# A nanobody against a Myxococcota carrier domain, mutation by mutation

The starting design is a nanobody that sits against a largely helical patch of its target, a carrier domain-containing protein from Myxococcota.

Target sequence: MDRTKLLVFFHAEASEIAERDLGHATEDTLIADLGLDSLSVLELVGSLERELALELPTEALDGVETIGQLFDVIEARAPHARAS

Starting nanobody: QVQLVESGGGSVQAGGSLRLSCAASGSISSFRRMGWFRQAPGKEREGVAALSVLLGLTYYADSVKGRFTVSLDNAKNTVYLQMNSLKPEDTALYYCAAARRSSREVLDPSSYGYWGQGTQVTVSA

Folding the sequences together gives this model.
Amino acid sequence: MDRTKLLVFFHAEASEIAERDLGHATEDTLIADLGLDSLSVLELVGSLERELALELPTEALDGVETIGQLFDVIEARAPHARAS
Amino acid sequence: QVQLVESGGGSVQAGGSLRLSCAASGSISSFRRMGWFRQAPGKEREGVAALSVLLGLTYYADSVKGRFTVSLDNAKNTVYLQMNSLKPEDTALYYCAAARRSSREVLDPSSYGYWGQGTQVTVSA
């Protein structure tokens, strides 16, 4: 998985959902610092699930604080979706 | 309005290879997904392979994994399906499809709103 492309997608989706430019973000950025309310976070997770064609249930996201930690969860799930 | 045109179909003996092309008449940048579907006589249309236009992730039906490869050439607005180790069961009309929105159901025909006319692939024993 290309995490640079994933970060560009994440930032674009988060900015669109928030209806504002969220500024420059990195994998070290805390998701909580993006200023998204609970509904917007659910929308962002849903957008990621659709684009990546995988499930991100609440339990899988326990302990995720940074964008990079979210991408770690995604990569752990994505190899099974691509590998056969 | 973007049109999708498939080419590269034909007849081949089992074990052979074919490469299908799907040329888009305009920019594919507005699509989130593109993919290949097939329909054999008397069967429902089924997903074969798809890719994320933005992320380059690829998805395959279990029946074609390891034999088929989907790829994208953004500069040519063209999606390819390389089909190797072909079997008689692969005989079908193959369609290119595209979607402006992503869905978790990557290989479900209902997730796609843009369709080509299809190209026939016939694999003889």
């Amino acid at each position: 998985m290309d995490r640079t492309k994933l970060l560009v997608f994440f930032h674009a989706e988060a900015s669109e959902i928030a209806e504002r430019d969220l500024g420059h973000a990195t994998e070290d950025t805390l998701i909580a610092d993006l200023g998204l309310d609970s509904l917007s976070v659910l929308e962002l997770v849903g957008s990621l699930e659709r684009e990546l064609a995988l499930e991100l249930p609440t339990e899988a996201l326990d302990g995720v604080e940074t964008i990079g930690q979210l991408f770690d969860v995604i990569e752990a799930r994505a190899p099974h979706a691509r590998a056969s | 309005q973007v049109q999708l045109v498939e080419s590269g179909g034909g007849s081949v003996q089992a074990g052979g290879s074919l490469r299908l092309s799907c040329a888009a008449s305009g920019s594919i940048s507005s699509f989130r997904r593109m993919g290949w579907f097939r329909q054999a006589p008397g069967k429902e249309r089924e997903g074969v392979a798809a890719l994320s236009v933005l992320l380059g992730l690829t998805y395959y039906a279990d029946s074609v994994k390891g034999r088929f490869t989907v790829s994208l050439d953004n500069a040519k607005n063209t999606v390819y399906l390389q089909m190797n180790s072909l079997k008689p069961e692969d005989t079908a009309l193959y369609y290119c499809a595209a979607a402006r929105r992503s869905s978790r159901e990557v290989l479900d025909p209902s997730s796609y709103g843009y369709w080509g006319q299809g190209t026939q692939v016939t694999v003889s024993a």

Residues are numbered sequentially along each chain, not by an antibody scheme. All structures and outcomes here are computational predictions, judged at the interface rather than measured.

The nanobody's binding loops converge on target Glu51. CDR1 brings Arg32 and Arg33, while CDR2 and CDR3 offer hydrogen bonds from Ser52 and Ser102. To one side, binder Leu54, Leu55 and Leu57 cover a mostly hydrophobic surface that includes target Met1, Leu6, Phe9 and Leu52. CDR3 also lies along target Glu49 and Arg50. Each mutant is built on, and compared with, the best design so far, called the working design.

## Arginine 32 to valine, leucine 57 to tryptophan

Binder Arg32 forms salt bridges with target Glu13 and Glu51, and Leu57 rests on target Met1 and Leu52. Predicted affinity following these mutations turns out much lower. The mutant has no reliable placement on the target. Lost charge pairing or crowding by tryptophan could be responsible.

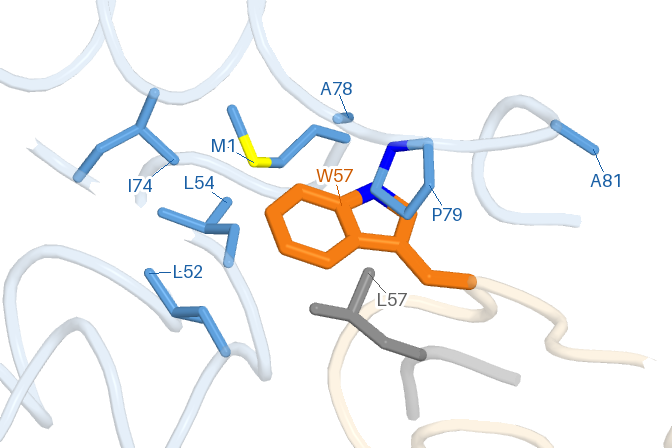
Leucine 57 to tryptophan, old side chain gray and new orange, with target residues including Met1 and Leu52 in blue. Here and below, any dashes link polar atoms that lie close in one sampled model; the description keeps to bonds found in a majority of the models.

## Leucines 54 and 55 to tyrosine

Binder Leu54 touches target Phe9, while Leu55 nestles among target Lys5, Leu6, Glu51 and Leu52. Against the working design, this mutant is predicted to bind far more weakly. No dependable complex emerges, perhaps because the surface cannot accommodate both bulky rings.

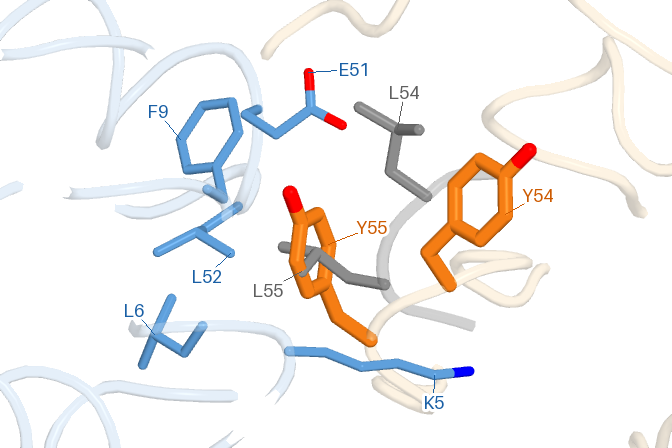
Leucines 54 and 55 to tyrosine, beside target Lys5, Leu6, Phe9, Glu51 and Leu52.

## Arginine 104 to lysine, valine 106 to proline

In CDR3, Arg104 lies against target Glu49 and Arg50, and Val106 grazes target Ala53. The pair seems to help predicted binding. Lys104 adds salt bridges to target Glu49 and Glu55, and Pro106 settles onto Ala53, where its ring may also steady the loop. This comparison alone cannot divide the credit. Both mutations enter the working design.

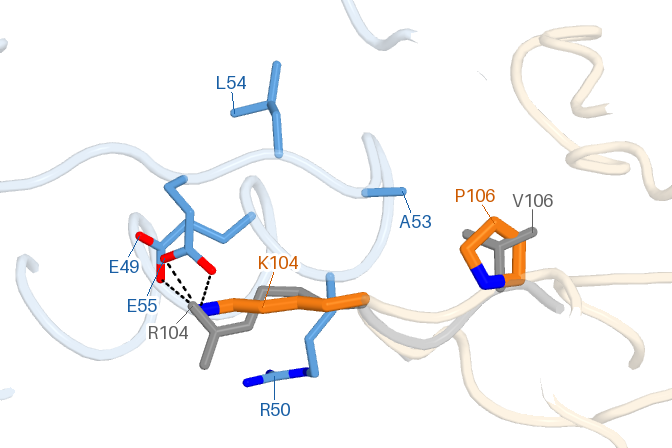
Arginine 104 to lysine and valine 106 to proline, near target Glu49, Arg50, Ala53 and Glu55.

## Serine 103 to valine

Ser103 in CDR3 only brushes target Arg50 and Ala53. With valine here, modelled binding suffers badly. The mutant cannot be placed reliably, and serine's slight contacts do not explain why. The loop's shape may depend on a small or polar residue here.

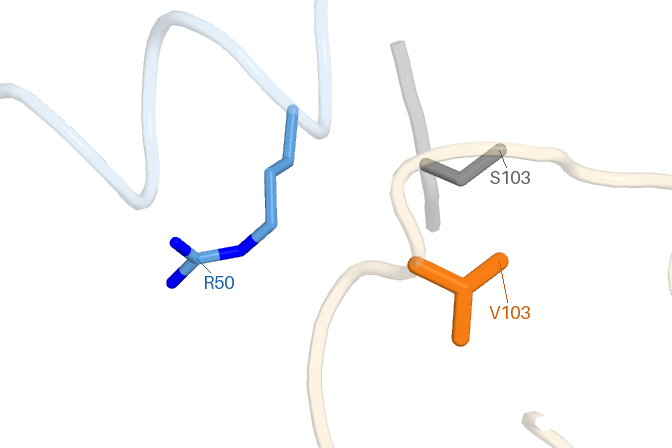
Serine 103 to valine, beside target Arg50.

## Tyrosine 59 to isoleucine, lysine 104 to arginine

Tyr59 in CDR2 hydrogen bonds to the backbone of target Leu52 and leans on Ala53, while binder Lys104 pairs with target Glu49 and Glu55. Predicted binding is diminished in this mutant. Its placement is uncertain. Losing the broad aromatic ring is a plausible cause, though that mutation is not isolated.

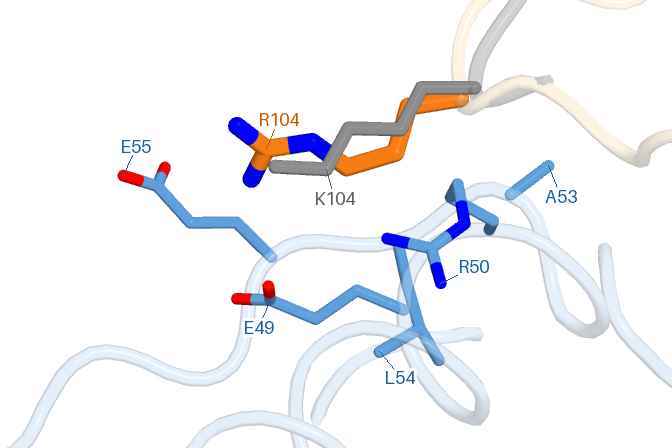
Lysine 104 to arginine, near target Glu49, Arg50 and Glu55.

## Tyrosine 59 to tryptophan

Binder Tyr59, which meets target Ala53 and the Leu52 backbone, now changes alone. The mutant shows better predicted binding. Trp59 gives up the hydrogen bond but stays against Ala53, suggesting that a wide aromatic face is worth more here than tyrosine's hydroxyl. The working design takes on Trp59.

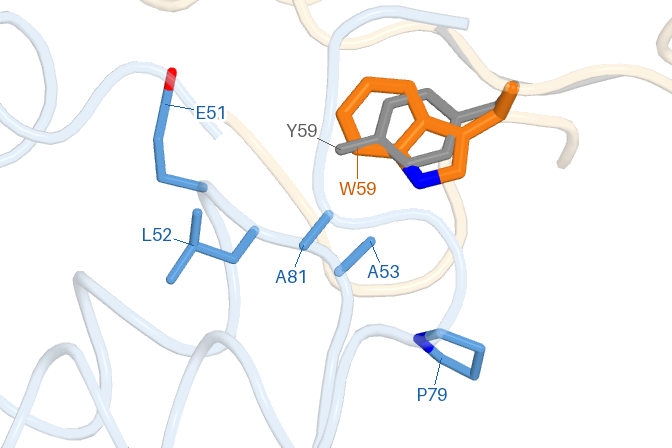
Tyrosine 59 to tryptophan, near target Glu51, Leu52 and Ala53.

## Arginine 33 to tyrosine, lysine 104 to leucine

Binder Arg33 hydrogen bonds to the backbone of target Arg50 and Glu51, and Lys104 reaches target Glu49 and Glu55. Computed affinity after these mutations turns out far lower. There is no trustworthy structure to inspect, but tyrosine probably cannot reproduce arginine's hold on the backbone, and both mutations remove positive charge near an acidic surface.

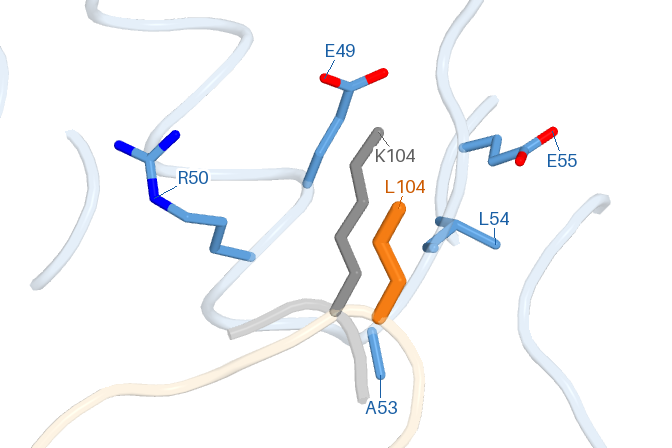
Lysine 104 to leucine, near target Glu49, Arg50 and Glu55.

## Arginine 32 to methionine, arginine 33 to tyrosine

These CDR1 arginines supply salt bridges to target Glu13 and Glu51 and hydrogen bonds to the target backbone. Next to the working design, the mutant is expected to bind much more weakly. It finds no convincing position. Every mutant so far lacking either arginine fares badly, which suggests they anchor the loop, although neither is changed alone.

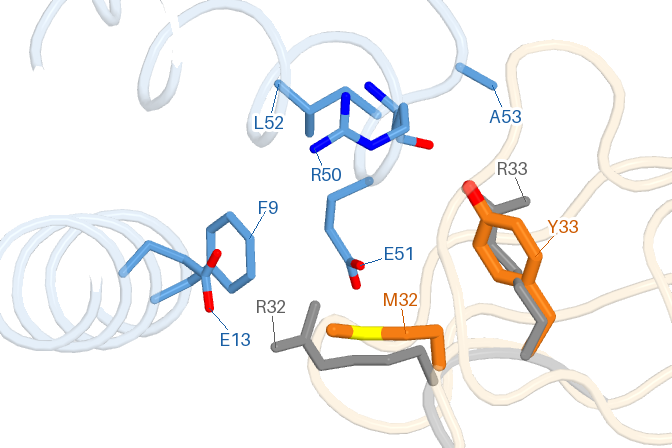
Arginine 32 to methionine and arginine 33 to tyrosine, overlaid on the earlier design's pose near target Glu13, Arg50 and Glu51.

## Serine 52 to arginine, serine 102 to alanine

Both binder serines hydrogen bond to target Glu51. Replacing them seems to hurt predicted binding severely, leaving no credible arrangement of the complex. Arginine might suit a glutamate by charge, but it is probably too long for a serine's space, and alanine has no hydroxyl to offer.

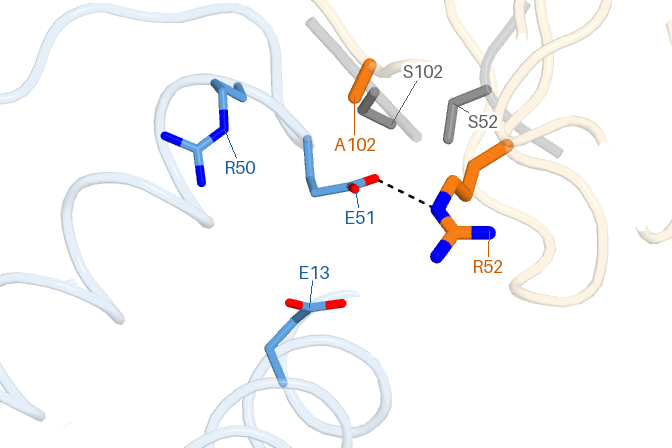
Serine 52 to arginine and serine 102 to alanine, near target Glu13, Arg50 and Glu51.

## Leucine 54 to alanine, serine 110 to alanine

Binder Leu54 rests on target Phe9, whereas Ser110 in CDR3 has no lasting target contact. With both alanines, modelled binding improves. Ala54 only skims target Lys5, Phe9 and Glu51, and Ala110 stays uninvolved, but binder Leu55 gains contact with target Phe9 and Leu52. A smaller neighbor may let Leu55 seat better, though an indirect effect from position 110 is possible. Both alanines are carried forward.

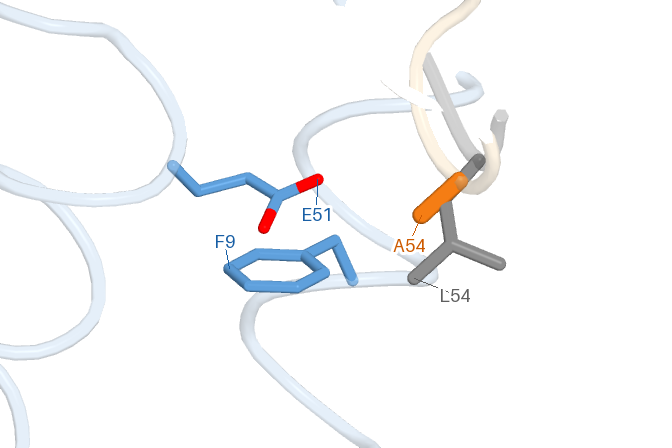
Leucine 54 to alanine, beside target Phe9 and Glu51.

## Serine 52 to asparagine, arginine 101 to tyrosine

Binder Ser52 hydrogen bonds to target Glu51, and Arg101 in CDR3 sits near the like charge of target Arg50. Predicted binding is greatly diminished. Asn52 engages both the side chain and backbone of Glu51, and Tyr101 makes no stable contact. However, the nanobody shifts, and its Leu55 loses target Glu51 and Leu52. Extra local bonding apparently fails to repay the disturbed packing.

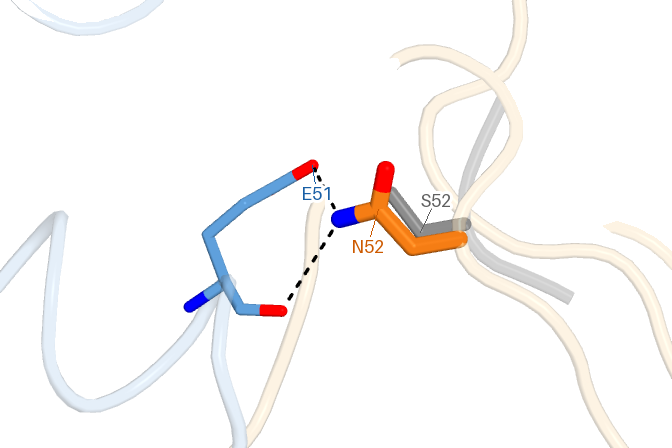
Serine 52 to asparagine, beside target Glu51.

## Serine 102 to lysine

Binder Ser102 fits against target Arg50 and Glu51, hydrogen bonding to the latter. The mutant shows much poorer predicted binding. Lys102 gains a salt bridge to target Glu13 and a hydrogen bond to target Ser47, but the bond to Glu51 disappears and binder Leu55 leaves target Leu52. The serine's close fit seems more valuable than these new partners.

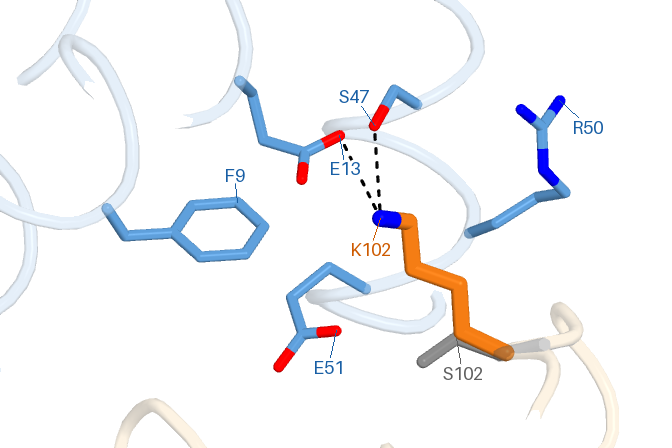
Serine 102 to lysine, among target Glu13, Ser47, Arg50 and Glu51.

## Arginine 32 to lysine, serine 102 to threonine

In the working design, Arg32 now pairs with target Glu13 only, while Ser102 still bonds to target Glu51. Expected affinity following these conservative mutations turns out lower. Lys32 keeps the salt bridge, but Thr102 lacks the hydrogen bond despite its hydroxyl, and binder Leu55 again loses target Leu52. Threonine's extra methyl may spoil the geometry, though Lys32 could contribute.

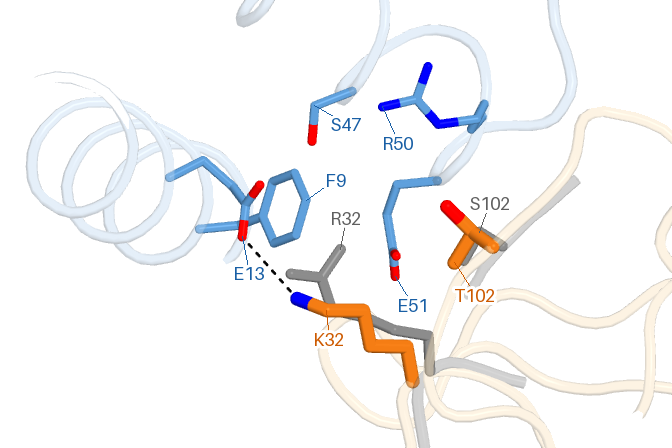
Arginine 32 to lysine and serine 102 to threonine, near target Glu13, Arg50 and Glu51.

## Proline 106 to alanine

Binder Pro106 sits against target Ala53. Compared with the working design, the mutant is predicted to bind more weakly. Ala106 has no consistent target contact. This single mutation shows that proline contributes in the model, probably through its packing, its restraint of the loop, or both.

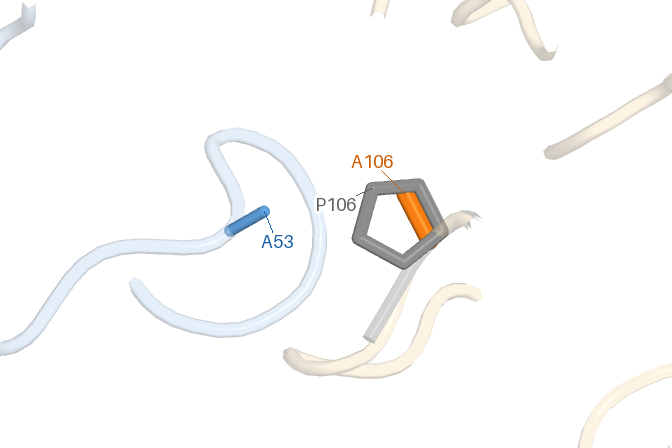
Proline 106 to alanine, beside target Ala53.

## Lysine 104 to arginine, proline 106 to isoleucine

Binder Lys104 bridges to target Glu49 and Glu55, and Pro106 covers target Ala53. This pair seems to hurt computed binding. Arg104 keeps the Glu55 salt bridge and still touches Glu49, while Ile106 maintains contact with Ala53. If position 106 is responsible, proline's rigidity may matter beyond simple hydrophobic contact.

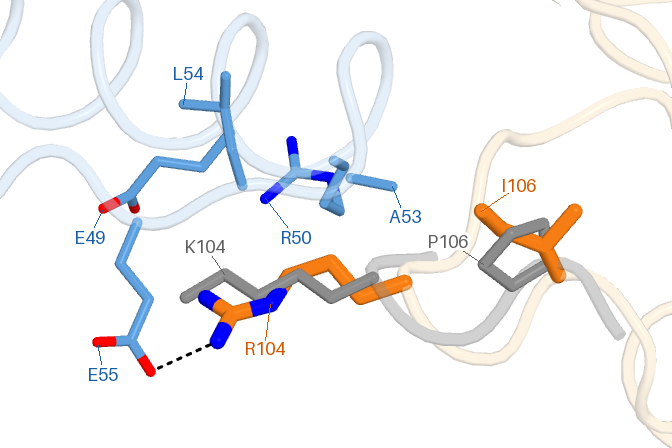
Lysine 104 to arginine and proline 106 to isoleucine, near target Glu49, Ala53 and Glu55.

## Lysine 104 to arginine

Binder Lys104, with its salt bridges to target Glu49 and Glu55, now changes alone. Predicted binding is essentially unaffected. Arg104 lies along target Glu49, Arg50 and Glu55 without those bridges, so they appear dispensable. This points to positions 106 and 59 as the likelier causes in the earlier pairs that swap lysine and arginine here. The working design keeps Lys104.

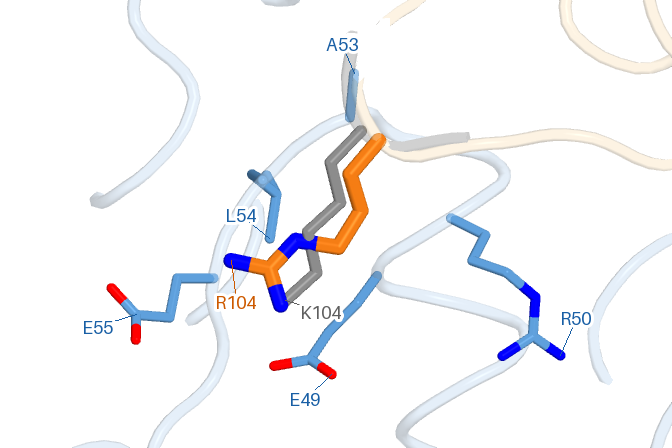
Lysine 104 to arginine, alongside target Glu49, Arg50 and Glu55.

## Arginine 101 to glutamate

Binder Arg101 holds a positive charge close to target Arg50. With the charge reversed, modelled binding is enhanced. Glu101 forms no persistent target contact, so the gain probably comes from relieving repulsion. Tyrosine also removes that charge, but any benefit in the earlier mutant may be masked by the accompanying Asn52. Glu101 joins the working design.

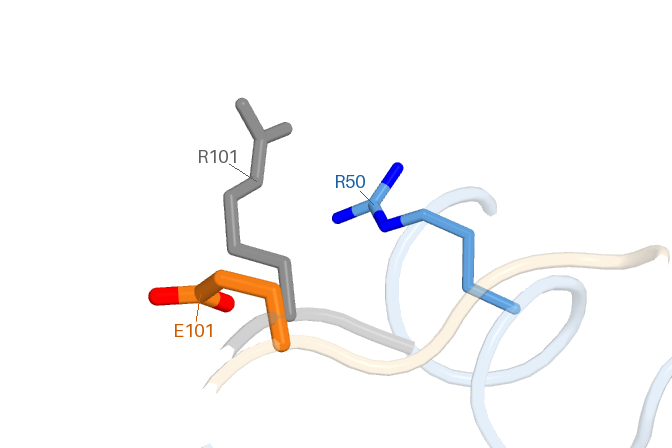
Arginine 101 to glutamate, near target Arg50.

## Leucine 107 to phenylalanine

Leu107 in CDR3 has no regular partner on the target. The mutant shows roughly unchanged predicted binding. Phe107 finds no partner either, so its larger hydrophobic surface presumably goes unused. Leu107 stays.

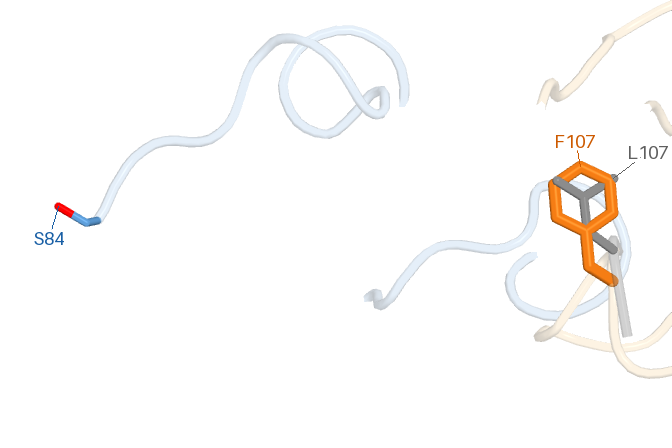
Leucine 107 to phenylalanine, with target Ser84.

## Leucine 57 to valine, lysine 104 to glutamine

Binder Leu57 covers target Met1 and Leu52, and Lys104 pairs with target Glu49 and Glu55. Predicted affinity turns out about the same. The shorter Val57 makes only glancing contact. Gln104 touches target Glu49 and Ala53 and hydrogen bonds to the backbone of target Arg50 and Leu54, while binder Arg32 regains its salt bridge to target Glu51. Gains and losses may cancel, and neither mutation is kept.

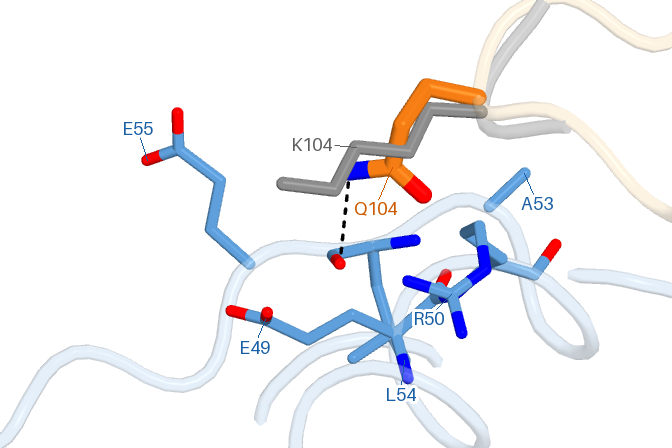
Lysine 104 to glutamine, near target Glu49, Arg50, Ala53, Leu54 and Glu55.

## The final design

The best design overall carries leucine 54 to alanine, tyrosine 59 to tryptophan, arginine 101 to glutamate, arginine 104 to lysine, valine 106 to proline and serine 110 to alanine. It is predicted to bind far better than the starting nanobody, and its interface is modelled with confidence.

Final sequence: QVQLVESGGGSVQAGGSLRLSCAASGSISSFRRMGWFRQAPGKEREGVAALSVALGLTWYADSVKGRFTVSLDNAKNTVYLQMNSLKPEDTALYYCAAARESSKEPLDPASYGYWGQGTQVTVSA

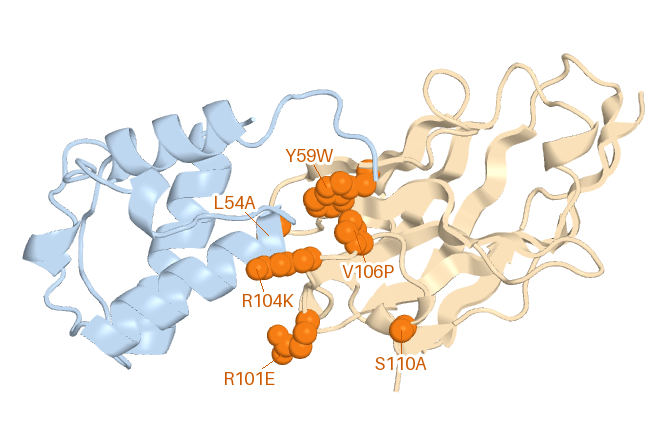
The whole final complex, target pale blue and binder pale orange, with side chains that differ from the start as orange spheres.

## What this target wants

The predictions favor a closely fitted polar center around target Glu51. Small serines at binder positions 52 and 102 hydrogen bond to it, Arg33 holds the target backbone there, and a positive side chain at 32 pairs with target Glu13.

Around that center, they favor well-seated hydrophobic groups. Binder Leu55 lies on target Leu6, Phe9 and Leu52, apparently helped by a small residue at binder position 54, and Leu57 covers target Met1. Tryptophan at 59 and proline at 106 meet target Ala53. Position 104 is more forgiving, accepting long polar side chains, while position 101 does better with glutamate than with a positive charge near target Arg50.

The predictions disfavor enlarging the serines at 52, 102 or 103, placing tyrosines at both 54 and 55, and replacing Pro106. Mutants that trade a CDR1 arginine for an uncharged residue also fare poorly, although this warning, like several others, rests on paired mutations. Above all, the modelled interface favors keeping the hydrogen bonds to target Glu51 and the packing of binder Leu55 over adding new contacts at their expense.